# Designing a nanobody against an Acinetobacter GIY-YIG nuclease family protein

The starting design is a 118-residue nanobody that sets all three CDR loops against a mostly helical patch of its target, a GIY-YIG nuclease family protein from Acinetobacter.

Target sequence: MAFYTVTYDLNKKKDYAKFQEGIVKVSSNRYVKCTLSQYVIQSSLTATQIRMALHGFADNDDSILVLKLDIREWSYVNLPETVPNWLQKATNVGN

Starting nanobody: QVQLVETGGGLVQPGGSLKLSCAASGSDFDDLLMGWYRQAPGKQRELVATMFGESSEISEDSVKGRFTISRDNAKNTVYLQMNSLKPEDTAVYYCNAIDLGGGGRNYWGQGTQVTVSS

Predicted complex (target, then binder):
């Protein structure tokens, strides 16, 4: 299992519900939505596999970036409390 | 449980073609992230191609333009069309499936030998 951030732009259809369906599948429901355009997920897949699968839930011209994370330290401002709560629980690290 | 059955390997001369097939069963084919890997003697297994839904990608630079991945949804099968084969393409080719509906579980076929030799 590893942590990833997924950053995306949906251009034409903007079917965010379908894209979230992809997030659920690639993460086995282990995710948090940080902003309108970013998730943090936990997955046993590689970044390439995550990107390939998520593209199937998006349009051909949509942008997707997947980065592997080492979540040992974080800082935030003006995010939903679900974000730091999820990060603390998933990493077992308090901030 | 996903089961994968590979066919289509064999001996072929340089410049020849082969079409590999991998039939999948035991899960929803639309939820499978499919891949072809190959392993040459003494080398690590390497990713050749991936496919999910209608999206596909050839991952190995040395085979781009020569190999194509495709699918037949009615047969729950993915194919690897290999053209302009070279001796360095000699390997055991493995079908892989990741079941996104089943928690991302990984399944492998038995492998099929491809030998490119004069």
């Amino acid at each position: 299992m590893a942590f990833y951030t997924v950053t995306y732009d949906l251009n034409k259809k903007k079917d965010y519900a379908k894209f979230q369906e992809g997030i659920v599948k690639v993460s086995s429901n282990r995710y948090v939505k940080c902003t309108l355009s970013q998730y943090v997920i936990q997955s046993s897949l590689t970044a390439t596999q995550i990107r390939m699968a998520l593209h199937g839930f998006a349009d051909n011209d949509d942008s997707i970036l997947v980065l592997k994370l080492d979540i040992r330290e974080w800082s935030y401002v003006n995010l939903p409390e679900t974000v730091p709560n999820w990060l603390q629980k998933a990493t077992n690290v308090g901030n | 449980q996903v089961q994968l059955v590979e066919t289509g390997g064999g001996l072929v001369q340089p410049g020849g073609s082969l079409k590999l097939s991998c039939a999948a069963s035991g899960s929803d084919f639309d939820d499978l992230l499919m891949g072809w890997y190959r392993q040459a003697p003494g080398k690590q297994r390497e990713l050749v191609a991936t496919m999910f839904g209608e999206s596909s990608e050839i991952s190995e630079d040395s085979v781009k333009g020569r190999f194509t991945i495709s699918r037949d949804n009615a047969k729950n099968t993915v194919y690897l069309q290999m053209n302009s084969l070279k001796p360095e393409d000699t390997a055991v080719y493995y079908c892989n499936a990741i079941d996104l509906g089943g928690g991302g579980r990984n399944y492998w076929g038995q492998g099929t030998q491809v030998t490119v030799s004069s």

Numbering runs sequentially along each chain, not by an antibody scheme. In CDR1, Asp31 forms a salt bridge with target Lys25, and Leu33 rests on target Gln49. In CDR2, Phe52 covers target Ala53, Gly56 and Phe57, while Glu57 pairs with target Arg51 and leans on target Met52. In CDR3, Ile98 lies against target Leu45 and Gln49.

Each round mutates the baseline, the best design so far, and is compared with it. The structures are predictions, and every change in binding is computed from them rather than measured.

## Round 1: S55A

Ser55 in CDR2 only grazes target Met52 and His55. With alanine there, computed binding is essentially unchanged, and the baseline stays. Ala55 makes the same marginal contacts, which suggests that the serine hydroxyl contributes little.

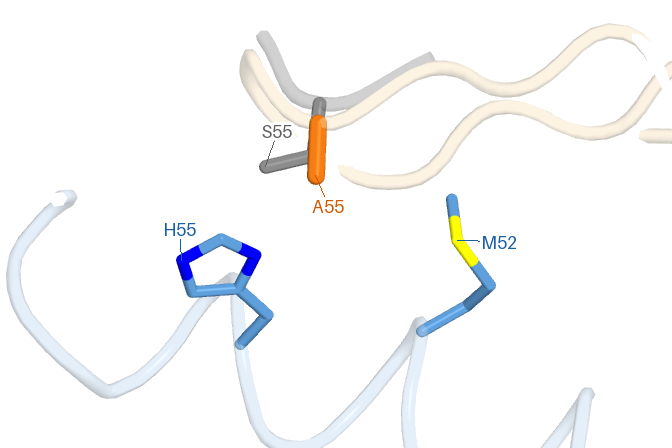
S55A beside target Met52 and His55, with the old side chain gray, the new one orange and target residues blue. Only one of the repeated predictions is pictured each time, with dashes for its possible hydrogen bonds; a bond that most other predictions lack is treated as absent in the text.

## Round 2: F52L, I98W and G104F

Phe52 covers target Ala53, Gly56 and Phe57, Ile98 meets target Leu45 and Gln49, and Gly104 in CDR3 brushes target Ser44. Mutating all three brings a large predicted loss, and none is kept. The model cannot place this variant reliably, so there are no new contacts to show which mutation is responsible.

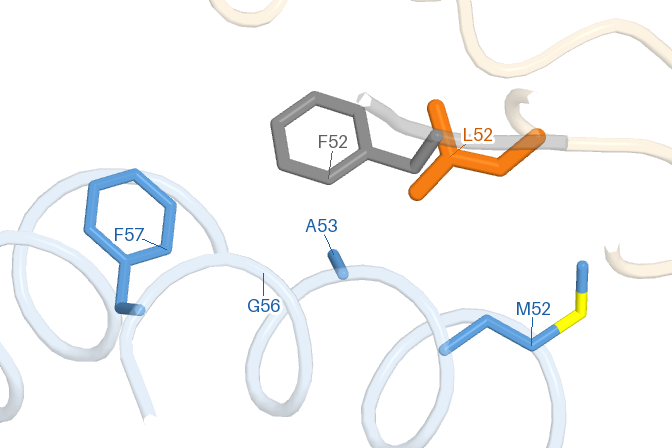
F52L with target Met52, Ala53, Gly56 and Phe57.

## Round 3: I98E

Glutamate replaces Ile98, which lies against target Leu45 and Gln49. Predicted affinity falls sharply, so isoleucine stays. No dependable pose emerges, but a plausible reason is the cost of putting a charge against the target's nonpolar leucine.

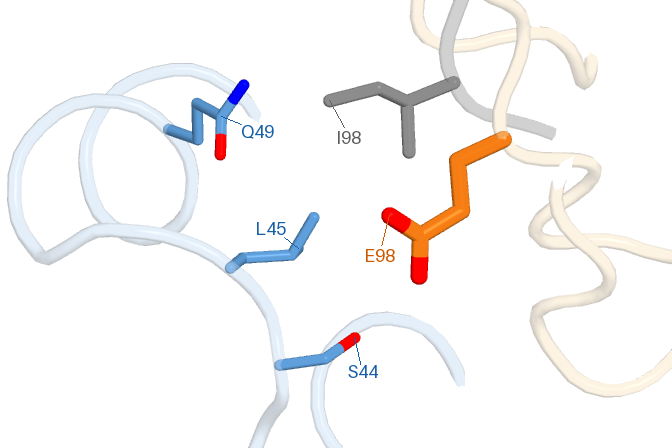
I98E with target Ser44, Leu45 and Gln49.

## Round 4: L33F

Leu33 in CDR1, resting on target Gln49, becomes phenylalanine. The variant is predicted to bind about as tightly as the baseline and is not adopted. The ring keeps Gln49 and also reaches target Met52 and Ala53, but binder Phe52 loses its contact with target Gly56. These effects may cancel.

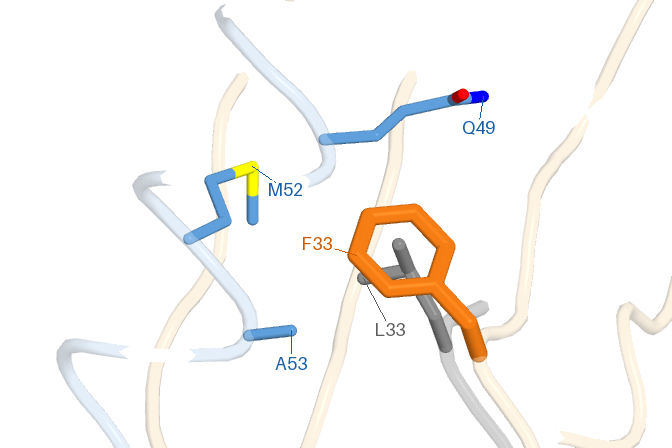
L33F with target Gln49, Met52 and Ala53.

## Round 5: G104L

Gly104, which only skims target Ser44, acquires a leucine side chain. Computed binding goes up, and G104L enters the baseline. Leu104 settles against target Val26 and Leu45, probably burying a hydrophobic patch that glycine leaves uncovered.

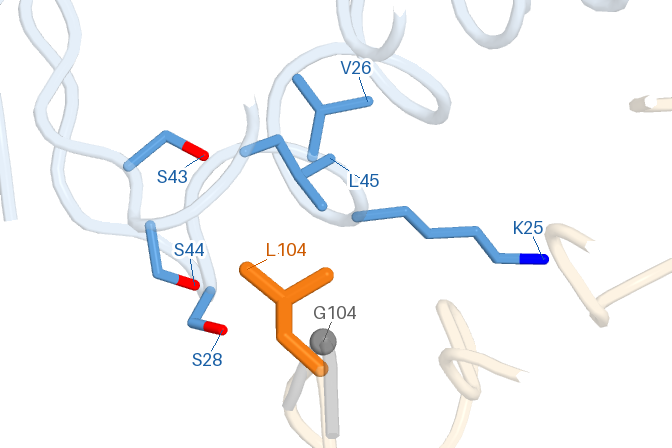
G104L with target Val26, Ser44, Leu45 and their neighbours.

## Round 6: D31M, G103A and L104D

Asp31 pairs with target Lys25, Gly103 in CDR3 grazes target Ser28, and Leu104 covers target Val26 and Leu45. The triple mutant is predicted to bind far more weakly and is dropped.

Met31 touches Lys25 without a salt bridge, and neither Ala103 nor Asp104 holds a lasting contact, although binder Tyr37 gains a hydrogen bond to target Gln49. Losing the leucine is a likely contributor, but the three effects cannot be separated.

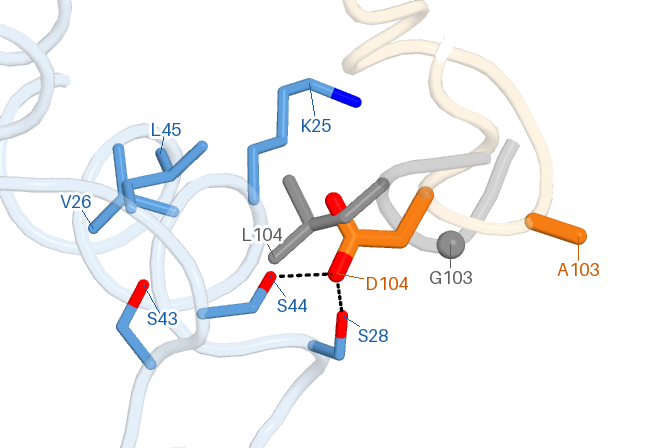
L104D and G103A near target Val26, Ser28 and Leu45.

## Round 7: G53R

Gly53 in CDR2 has no consistent contact with the target. Arginine here gives a predicted gain and is carried forward. Arg53 lies along target Gly56 and Phe57 and hydrogen bonds to the Gly56 backbone. Together these interactions appear to outweigh the nearby positive charge of target Lys25.

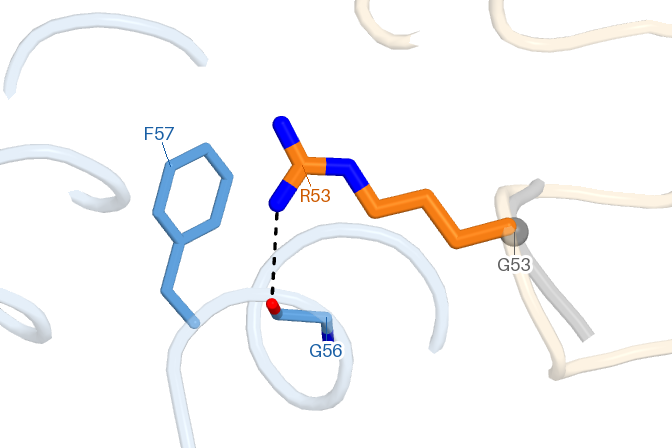
G53R with target Gly56 and Phe57.

## Round 8: R53F

Phenylalanine replaces Arg53, which contacts target Gly56 and Phe57 and bonds to the Gly56 backbone. Predicted affinity falls, and the baseline keeps arginine. Phe53 touches only Gly56. Its ring cannot donate the hydrogen bond and misses Phe57, and either could account for the loss.

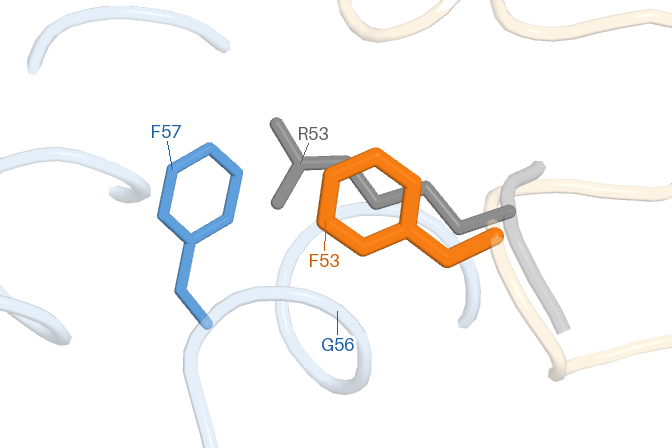
R53F with target Gly56 and Phe57.

## Round 9: R53S, S56L and L104P

Arg53 engages target Gly56 and Phe57, Ser56 in CDR2 brushes target Met52, and Leu104 sits on target Val26 and Leu45. With all three mutated, computed binding goes down steeply, and the baseline stands.

Ser53 hardly reaches Gly56, Leu56 still only brushes Met52, and Pro104 keeps Leu45 but loses Val26. Binder Ile98 picks up contact with target Gln49. The thinner packing at positions 53 and 104 probably matters, and proline may also constrain CDR3.

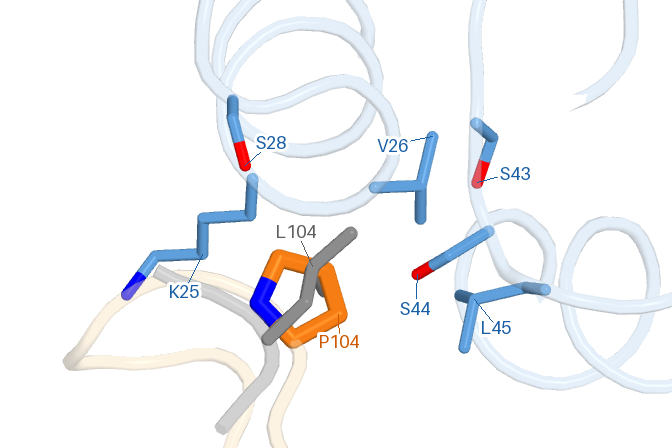
L104P with target Val26, Leu45 and surrounding residues.

## Round 10: R53W

Arg53, lying along target Gly56 and Phe57, becomes tryptophan. The result is a predicted loss, so arginine remains. Trp53 finds no stable contact. Bulk alone seems a poor substitute for a flexible chain whose polar tip can reach the target backbone.

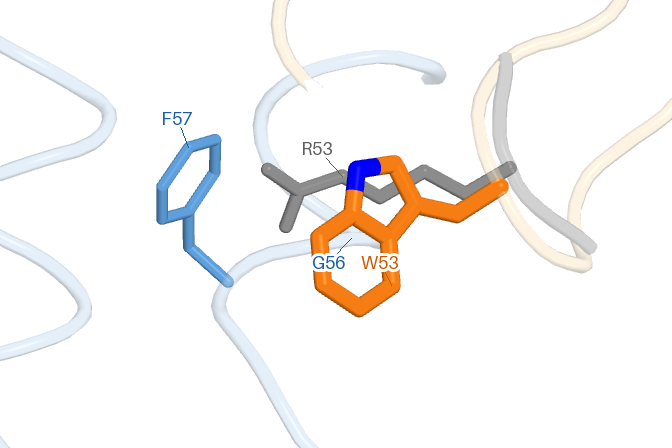
R53W with target Gly56 and Phe57.

## Round 11: L104R

Arginine takes the place of Leu104 against target Val26 and Leu45. This variant is predicted to bind far more weakly and is set aside.

Arg104 keeps both contacts and adds hydrogen bonds to target Ser28 and Ser44, so the contacts alone do not explain the result. Partly burying a charge on a hydrophobic patch may cost more than those bonds return.

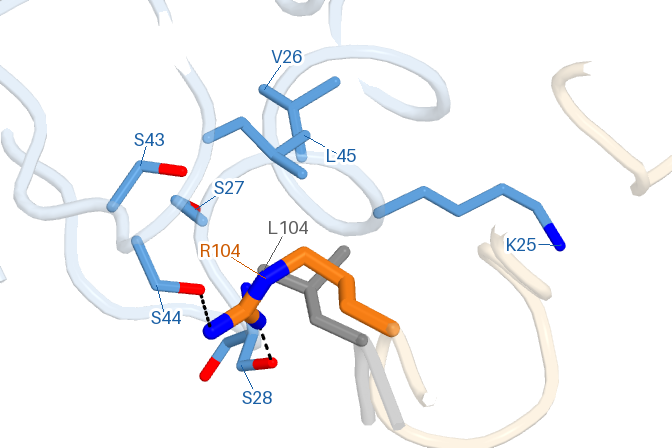
L104R with target Val26, Ser28, Ser44 and Leu45.

## Round 12: F52L, R53V and E57I

In CDR2, Phe52 covers target Met52, Ala53, Gly56 and Phe57, Arg53 shares the last two, and Glu57 pairs with target Arg51. The combined mutations cause a large predicted loss and are discarded.

Leu52 retains only Ala53 and Phe57, while Val53 and Ile57 have no steady partners. The loop gives up packing, a hydrogen bond and a salt bridge at once, which likely explains the drop without singling out any mutation.

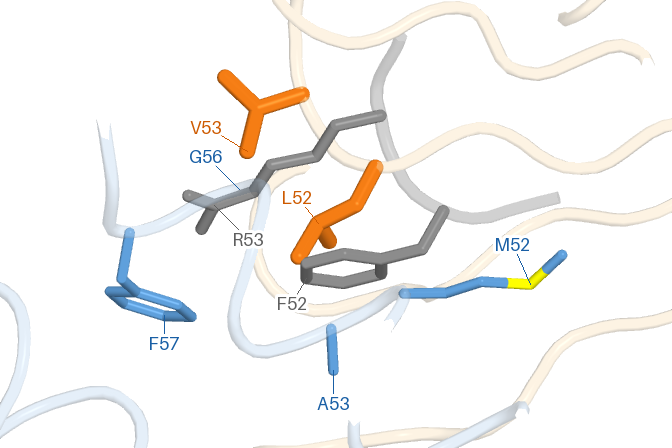
F52L and R53V with target Met52, Ala53, Gly56 and Phe57.

## Round 13: E57Q

Glu57, the salt-bridge partner of target Arg51, becomes neutral glutamine. Predicted affinity holds about level, and the baseline keeps glutamate. Gln57 hydrogen bonds to the same arginine, suggesting that a polar partner is enough here.

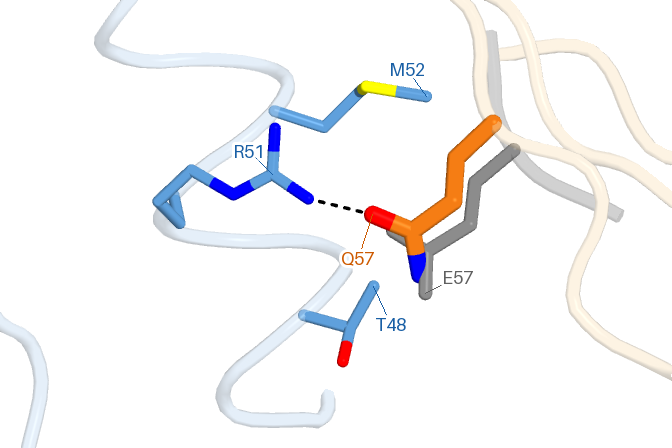
E57Q with target Thr48, Arg51 and Met52.

## Round 14: S55V

Valine replaces Ser55, which lightly touches target Met52 and His55. Predicted affinity rises, and S55V joins the baseline.

Val55 makes fuller contact with both residues. Target Met52 also gains contact with binder Glu57 and loses it with binder Phe52. The branched side chain probably fills a space that alanine, in round 1, is too small to span.

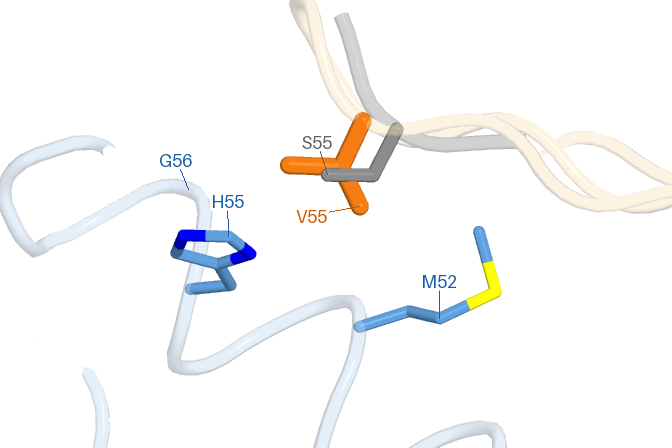
S55V with target Met52, His55 and Gly56.

## Round 15: D31L, L33F and E54T

Asp31 forms its salt bridge with target Lys25, Leu33 rests on target Gln49, and Glu54 in CDR2 has no regular target contact. The triple mutant is predicted to bind more tightly, and all three mutations are kept.

Leu31 lies against Lys25, Phe33 spans target Gln49, Met52 and Ala53, and Thr54 remains unengaged. Binder Arg53 is also no longer close to the like charge of Lys25. Broader nonpolar contact and less repulsion may both help. L33F alone is neutral on the earlier baseline of round 4, so the credit belongs to the set.

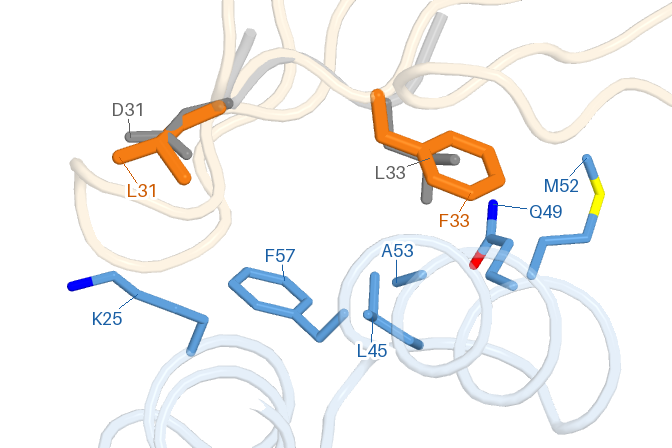
L33F and D31L near target Lys25, Gln49, Met52 and Ala53.

## Round 16: I98L, L100Q and L104W

In CDR3, Ile98 sits on target Leu45, Leu100 grazes target Lys25, Leu45 and Ala53, and Leu104 covers target Val26 and Leu45. Computed binding goes down sharply when all three change, and the baseline is retained. The modelled pose is too uncertain to interpret. All three positions border Leu45, so their joint fit around it may be disrupted.

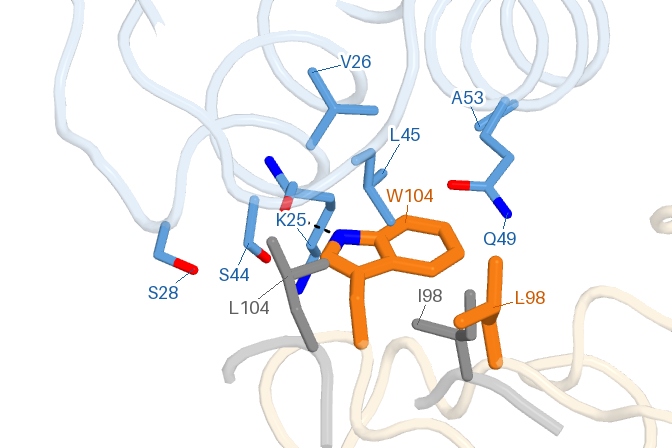
L104W and I98L near target Val26, Leu45 and Gln49.

## The final design

The best design comes from round 15 and carries D31L, L33F, G53R, E54T, S55V and G104L. It is predicted to bind far more tightly than the start, and its interface is modelled with confidence.

Final nanobody: QVQLVETGGGLVQPGGSLKLSCAASGSDFDLLFMGWYRQAPGKQRELVATMFRTVSEISEDSVKGRFTISRDNAKNTVYLQMNSLKPEDTAVYYCNAIDLGGGLRNYWGQGTQVTVSS

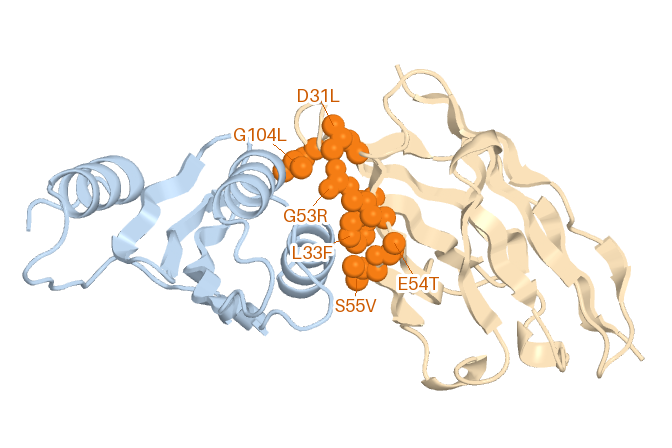
The final complex, with the target pale blue, the nanobody pale orange and side chains that differ from the start as orange spheres.

## What this target wants from a binder

The predictions favor aliphatic side chains around target Val26 and Leu45, supplied by binder Ile98 and Leu104. They also favor nonpolar cover along the target helix from Gln49 to Phe57, where binder Phe33, Phe52 and Val55 sit and Thr50 touches target Met52. Valine's predicted benefit is isolated, whereas Phe33 and Leu31 improve the design only within a set, and Phe52 is never mutated alone.

Polar groups suit two places. At binder position 53, arginine reaches the backbone of target Gly56, despite lying near target Lys18 in the final model. At position 57, either glutamate or glutamine can partner target Arg51.

The predictions argue against glutamate at 98, arginine at 104 and aromatic replacements for Arg53. They also disfavor every tested combination that alters Phe52, Ile98 or Leu104. Extra contacts are no guarantee of a predicted gain, particularly when they bring a charge onto a hydrophobic patch.